The starting design is a 69-residue minibinder with three helices, directed against a putative bacteriocin transport accessory protein from Ignavigranum ruoffiae. Modelling does not settle on how it sits against this target. All structures and changes in binding described here are computed, and none has been confirmed by measurement.

Target sequence: MSNIQEQLDSFTSIDPAKAESLIQERNGNIIFVGRPNCPFCQKFIPKLYQVAQEHQLNVYYLFSQDPRYAKEIQDFRQKYGVETVPGLIYAGEEVKVRCDSSMTETKIAEFVQA

Starting design: SRRERRLRRRIRRYIKIMERRYGASAEGVKLTLRILYRKFRSRRARRILFEVFYEEFDIDMESEIKKLQ

Folding the sequences together gives this model.
């Protein structure tokens, strides 16, 4: 059983410019917005990790409080409606966003079309 | 300060209680904030409330604060 940081380290860390590029690919990229010190993220991360491992998914990770990009992160989150963390983005042809740490693994898998 | 630490703990306790009733979605979090804003009236308490919600949820409070006023 992996701890939170190990689970988070399995995701691909990105900055907001890369997050925008990934969304614009419109091919099903999965982006998690959050941080390890958030208790609700701590509830969500293990579930997202499990889904990613079971379905061999690449999950991209945007650190929501990265001080290098504070304004860019604010603009990105406003543009896509990531109002709270944890936030999950599925960037298919339509971009879907859900900010709900209570999602079950089954609901997460359904959301990202796994 | 000790008074501020007690207030933060009280607010976090309320957040846990309200999660059971309203959930932890963005909509549930915003509803919880609105309810607690009406409960905590002083300038100090409201500052601490916003700080806790930012710490817990990274919520963008600017637009939500305006709706509360």
């Amino acid at each position: 059983m992996s701890n939170i940081q190990e689970q988070l380290d399995s995701f691909t860390s990105i900055d907001p410019a890369k997050a925008e590029s990934l969304i614009q690919e419109r091919n099903g990229n999965i982006i998690f917005v959050g941080r390890p010190n958030c208790p609700f993220c701590q509830k969500f991360i293990p579930k997202l990790y499990q889904v990613a491992q079971e379905h061999q998914l690449n999950v991209y990770y945007l650190f929501s409080q990265d001080p290098r990009y504070a304004k860019e992160i604010q603009d990105f989150r406003q543009k896509y409606g990531v109002e709270t963390v944890p936030g999950l983005i599925y960037a298919g042809e339509e971009v879907k966003v859900r900010c709900d740490s209570s999602m079950t693994e089954t609901k997460i898998a359904e959301f990202v079309q796994a | 300060s000790r008074r501020e630490r007690r207030l933060r703990r009280r607010i976090r306790r309320y957040i846990k209680i309200m999660e059971r009733r309203y959930g932890a979605s963005a909509e549930g979090v915003k509803l919880t904030l609105r309810i607690l804003y009406r409960k905590f009236r002083s300038r100090r308490a409201r500052r601490i409330l916003f700080e806790v919600f930012y710490e817990e949820f990274d919520i963008d409070m600017e637009s939500e604060i305006k709706k509360l006023q």

Each round alters the reference, the best design so far, and is compared with it. Residues belong to the binder unless identified as the target's.

## Round 1: R3E

Under R3E, predicted binding is essentially unaffected. The change reverses a charge near the start of helix 1, but neither version has a reliable placement on the target. Arg3 stays.

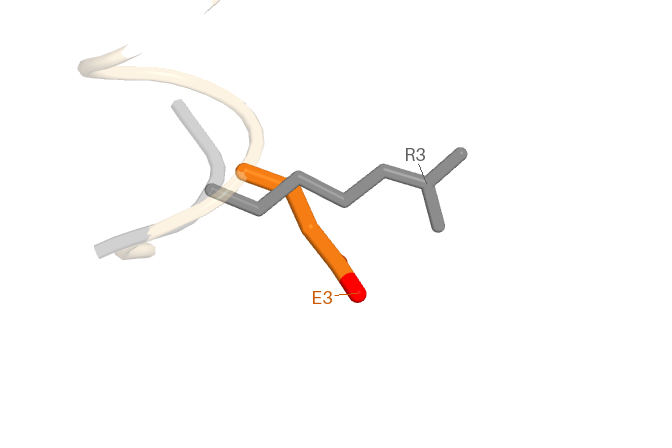
R3E, with no target residue near enough to draw; close-ups show the old side chain in gray, the new in orange and target residues in blue. Throughout, dashed lines are the polar contacts of just the one model drawn; the text counts only contacts that most of the models share.

## Round 2: E19D and E56D

With E19D and E56D, modelled binding is probably indistinguishable from the reference. Both changes shorten an acidic side chain while preserving its charge, in helices 1 and 3 respectively. The binding mode remains unresolved, and neither is kept.

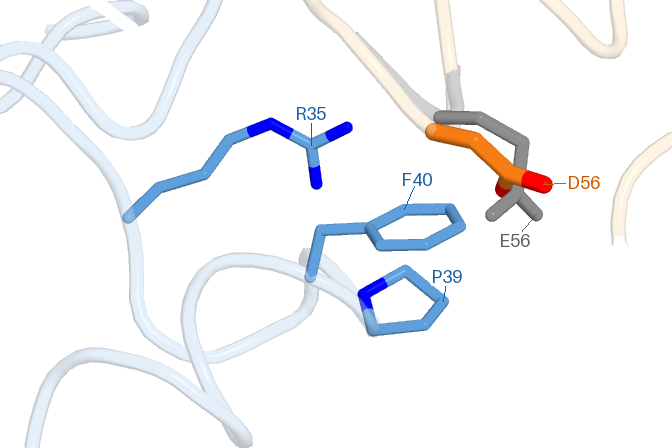
E56D with target Arg35, Pro39 and Phe40.

## Round 3: D58G

The binder carrying D58G is predicted to underperform the reference. Glycine removes a carboxylate from the loop after helix 3 and makes the backbone more flexible. Either effect could matter, but there is no trustworthy pose to distinguish them. Asp58 is retained.

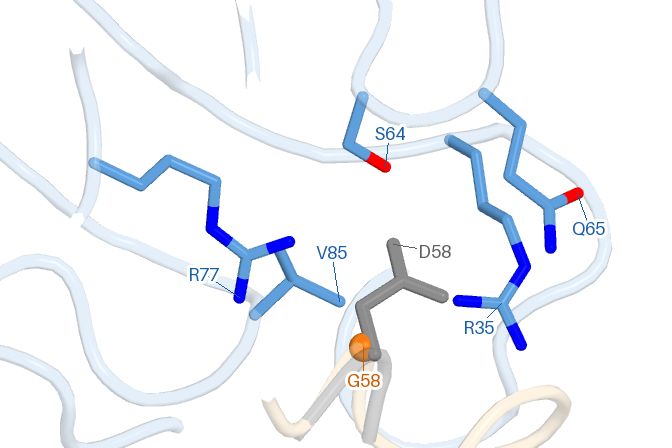
D58G with target Arg35, Ser64, Gln65, Arg77 and Val85.

## Round 4: K16E and I59V

For K16E with I59V, the computed verdict is neutral. One change reverses a charge on helix 1, and the other trims a hydrophobic loop residue. The binder still lacks a defined position, and the pair is set aside.

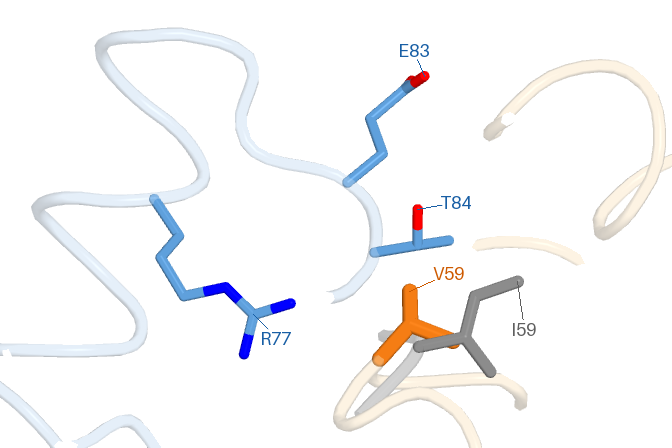
I59V with target Arg77, Glu83 and Thr84.

## Round 5: E27R

Under E27R, predicted binding stays about the same. A long, positively charged side chain replaces an acid early in helix 2, without producing a dependable model of the complex. The reference keeps Glu27.

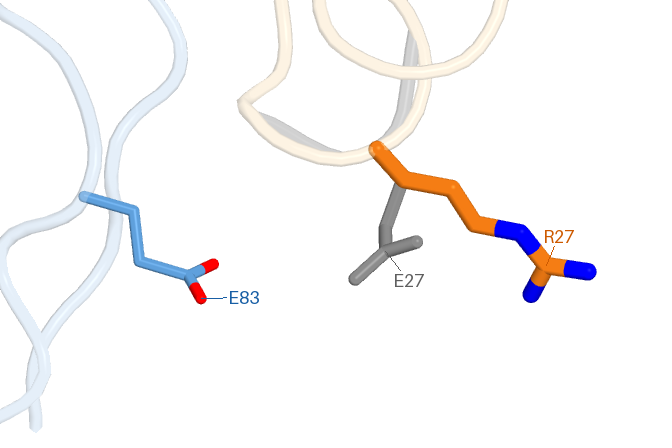
E27R with target Glu83.

## Round 6: K30H and F57K

With K30H and F57K, modelled binding is probably looser than in the reference. Helix 2 exchanges a lysine for a shorter, mostly neutral histidine, while helix 3 exchanges an aromatic ring for a positive charge. The pose remains uncertain and the cost cannot be assigned to either change. Both are dropped.

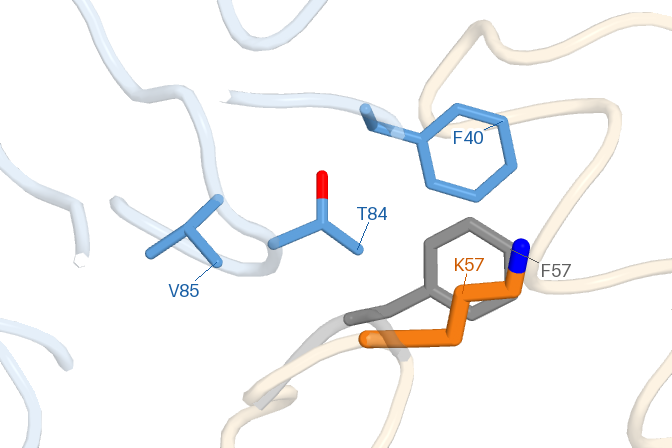
F57K with target Phe40, Thr84 and Val85.

## Round 7: D58E

The binder carrying D58E is predicted to outperform the reference by a wide margin, and a well-defined pose emerges. From the loop after helix 3, Glu58 forms salt bridges with target Arg35 and Arg77 and hydrogen bonds with target Ser64 and Gln65. It also packs against target Arg35, Gln65 and Val85, and has a backbone hydrogen bond to target Arg77.

Glutamate carries the same charge as aspartate but is one methylene longer. That extra reach plausibly places the carboxylate within this basic, polar site. D58E is carried forward.

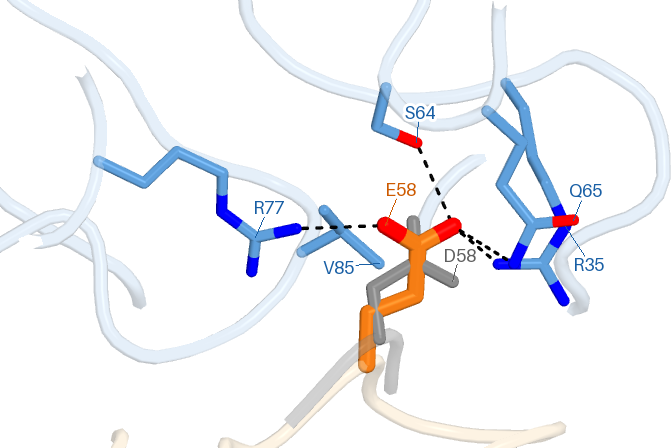
D58E with target Arg35, Ser64, Gln65, Arg77 and Val85.

## Round 8: K16E and E19M

For K16E with E19M, the computed verdict is favorable. In the reference, Lys16 has no persistent target contact, while Glu19 lies against target Phe40 and pairs with target Lys43. Afterward, Glu16 takes over the salt bridge, and both Glu16 and Met19 pack on target Phe40. Glu58 loses its packing against target Arg35 but keeps the charge pairing.

Moving the acid one turn along helix 1 may free position 19 for a hydrophobic side chain better suited to an aromatic ring. Neither change is isolated here, and both enter the reference.

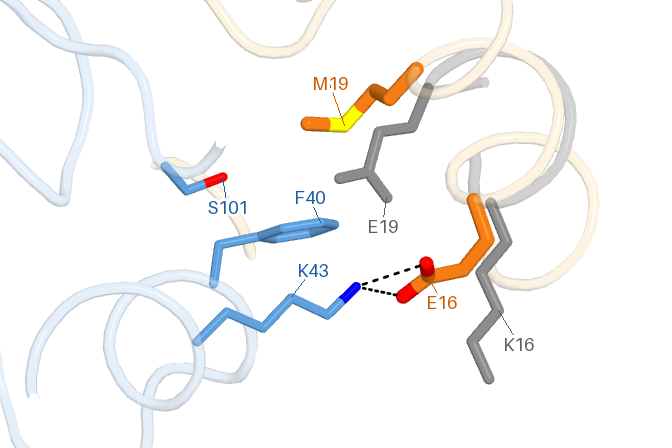
K16E and E19M with target Phe40, Lys43 and Ser101.

## Round 9: A24G

Under A24G, predicted binding is little changed. Ala24, in the loop between helices 1 and 2, rests against target Ser102. Gly24 instead makes backbone hydrogen bonds with target Ser101 and Ser102, and Ser25 gains one to target Asp100. These bonds may only offset the lost packing and added flexibility. Ala24 stays.

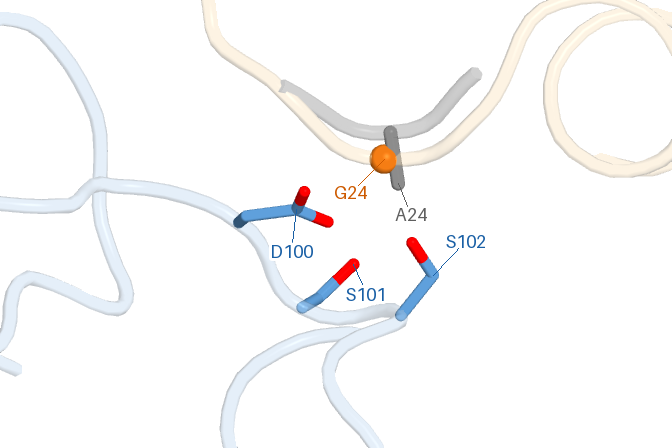
A24G with target Asp100, Ser101 and Ser102.

## Round 10: E55D

With E55D, modelled affinity is probably on a par with the reference. This helix 3 position makes a backbone hydrogen bond to target Arg35 with either residue, which may explain why side-chain length matters little here. The change is not adopted.

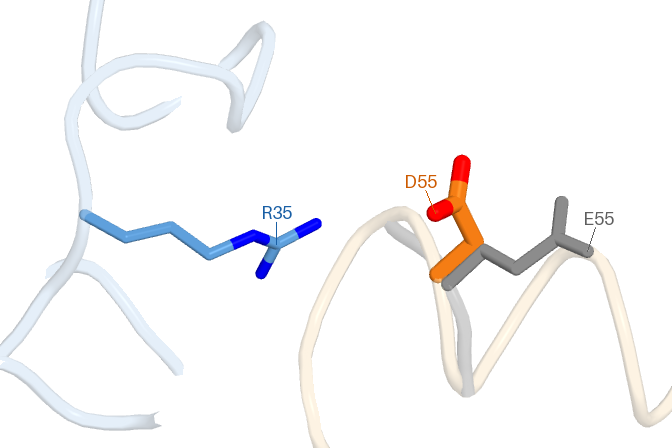
E55D with target Arg35.

## Round 11: Y54L

The binder carrying Y54L is predicted to roughly match the reference. Tyr54 in helix 3 only grazes target Gln65, and the smaller leucine has no lasting contact. The ring appears to contribute little to the interface, though the reference retains it.

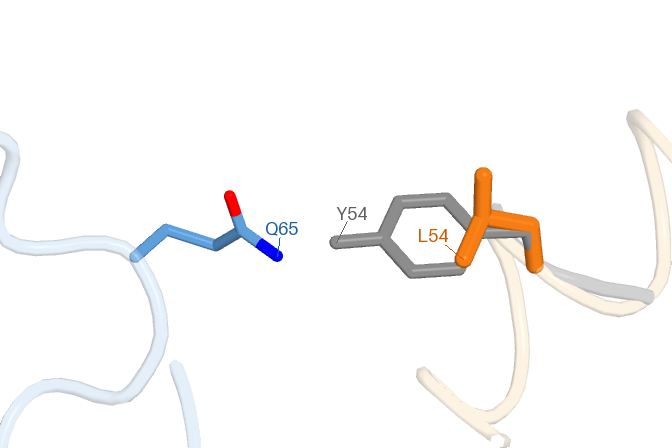
Y54L with target Gln65.

## Round 12: F57M

For F57M, the computed verdict is strongly unfavorable. Phe57 in helix 3 packs against target Phe40 and Thr84, and its backbone hydrogen-bonds to that of target Val85. Methionine keeps all these partners, so the contacts alone do not explain the loss. A flat, rigid ring probably fits beside target Phe40 more closely than a flexible chain does. Phe57 is kept.

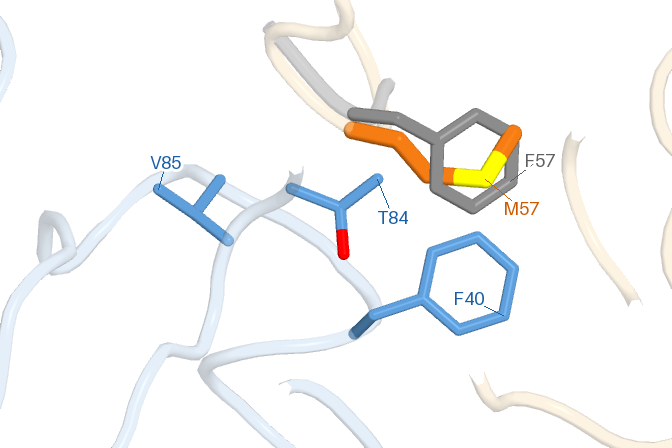
F57M with target Phe40, Thr84 and Val85.

## Round 13: E58Q

Under E58Q, predicted binding is far worse. Glutamine retains the hydrogen bond to target Ser64, the backbone bond to target Arg77 and the packing on target Gln65 and Val85. It loses the salt bridges to target Arg35 and Arg77 and the hydrogen bond to target Gln65.

Glutamine has the length without the charge, whereas the original aspartate has the charge without the length. The site appears to need both, and Glu58 stays.

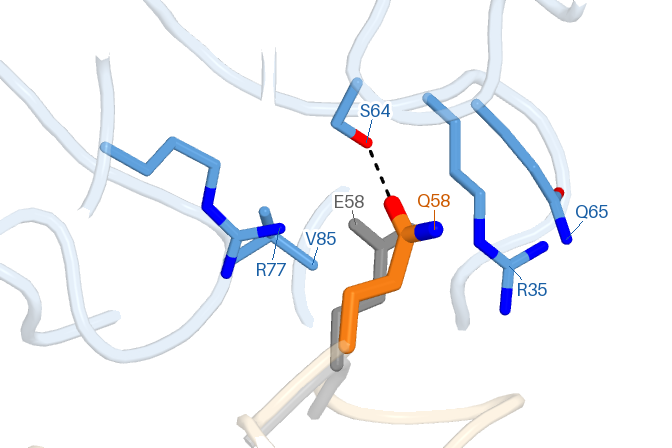
E58Q with target Arg35, Ser64, Gln65, Arg77 and Val85.

## Round 14: E56I

With E56I, modelled binding is probably no different from the reference. Glu56 in helix 3 lies against target Pro39 and Phe40, while isoleucine retains only the phenylalanine contact. Neither a negative charge nor extra hydrophobicity seems decisive here. The change is left out.

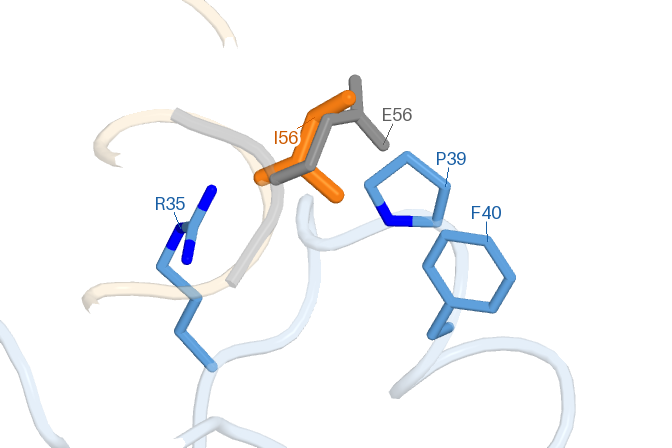
E56I with target Arg35, Pro39 and Phe40.

## Round 15: S25D

The binder carrying S25D is predicted to outperform the reference. Both serine and aspartate at this loop position pack against target Asp100, and neighboring Ala26 now packs on target Glu83. An acid beside another acid is not an obvious gain. Aspartate may instead stabilize the start of helix 2, a common role for this residue, and help seat Ala26, although the contacts do not establish this. S25D joins the reference.

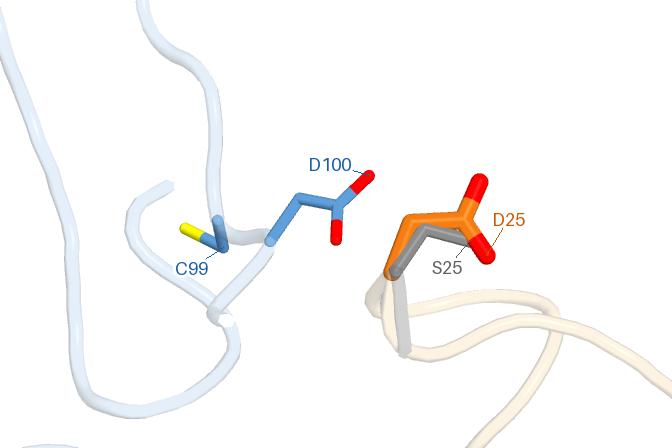
S25D with target Cys99 and Asp100.

## Round 16: A24G and E55D

For A24G with E55D, the computed verdict is markedly unfavorable. Position 24 only skims target residues Cys99 through Ser102, before and after, and position 55 keeps its backbone bond to target Arg35. Glu58 regains packing on target Arg35, while Glu16 loses it on target Phe40.

These small shifts do not account for so large a drop. Each change alone is predicted to be neutral before Asp25 is present, so such tolerance may not transfer to a combination or a new background. Neither is kept.

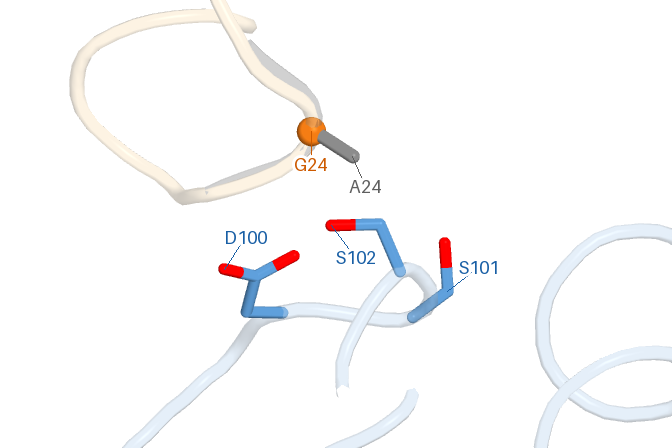
A24G with target Asp100, Ser101 and Ser102.

## Round 17: A24G and G28A

Under A24G with G28A, predicted binding is about unchanged. Gly24 replaces alanine's glancing contacts with backbone hydrogen bonds to target Ser101 and Ser102, while Glu16 and Glu56 lose their packing on target Phe40. Position 28 has no regular target contact with either residue, so any effect of alanine probably comes through stiffening helix 2. The reference stands.

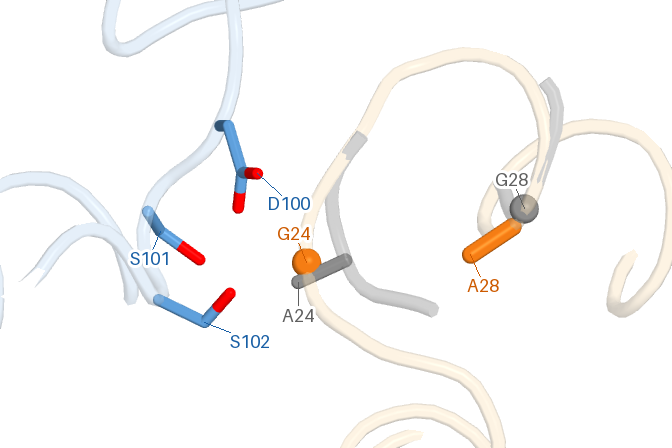
A24G and G28A with target Asp100, Ser101 and Ser102.

## Round 18: A24G

With A24G alone, now beside Asp25, modelled binding is probably looser than in the reference. Like alanine, glycine merely brushes the target loop, without the backbone bonds of rounds 9 and 17. Glu16 loses its packing on target Phe40, but that also happens in round 17 at no net predicted cost. Across these variants, glycine seems to break even only when its backbone bonds form. Ala24 is retained.

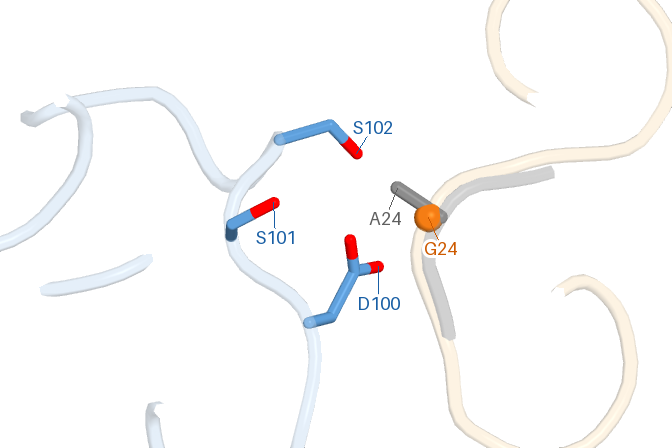
A24G with target Asp100, Ser101 and Ser102.

## Round 19: I59T

The binder carrying I59T is predicted to underperform the reference. Ile59, in the loop beside Glu58, packs against target Thr84. The smaller, more polar threonine makes only marginal contact with target Glu83 and Thr84, and Glu16 again loses its packing on target Phe40. Reduced hydrophobic contact is a plausible cause, although the valine in round 4, tried without a settled pose, cannot test this. Ile59 stays.

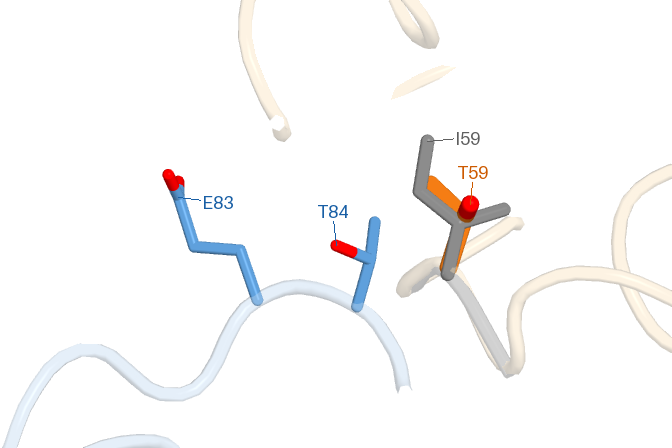
I59T with target Glu83 and Thr84.

## Final design and target preferences

The best design is that of round 15, carrying K16E, E19M, S25D and D58E. It has a confidently modelled interface and is predicted to bind far better than the starting design.

Final design: SRRERRLRRRIRRYIEIMMRRYGADAEGVKLTLRILYRKFRSRRARRILFEVFYEEFEIDMESEIKKLQ

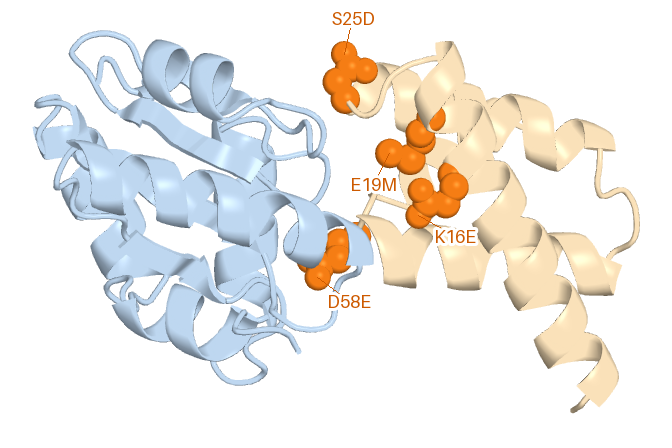
The final complex, with the target in pale blue, the binder in pale orange and side chains that differ from the start as orange spheres.

The predictions most strongly favor glutamate at position 58, long enough and suitably charged to engage target Arg35 and Arg77, beside phenylalanine at position 57, packed against target Phe40 and Thr84. Hydrophobic packing surrounds this pair: Ile59 and Val29 meet target Thr84, while Ile15 and Met19 meet target Phe40. Met19 is favored together with Glu16, which also lies on that ring, although its salt bridge to target Lys43 does not persist in the final model.

Around the start of helix 2, the predictions favor aspartate at position 25 and alanine at position 24. Ala26 bonds backbone to backbone with target Cys99, and Lys30 pairs with target Glu83. Glu27 sits near that same acid, but its only replacement is tried before a pose emerges. Positions 54 to 56 tolerate the individual changes tried.

The models argue against shortening or neutralizing Glu58, replacing the Phe57 ring with a flexible chain, and making position 59 small and polar. They also disfavor glycine at position 24 in a design that carries Asp25, especially together with E55D.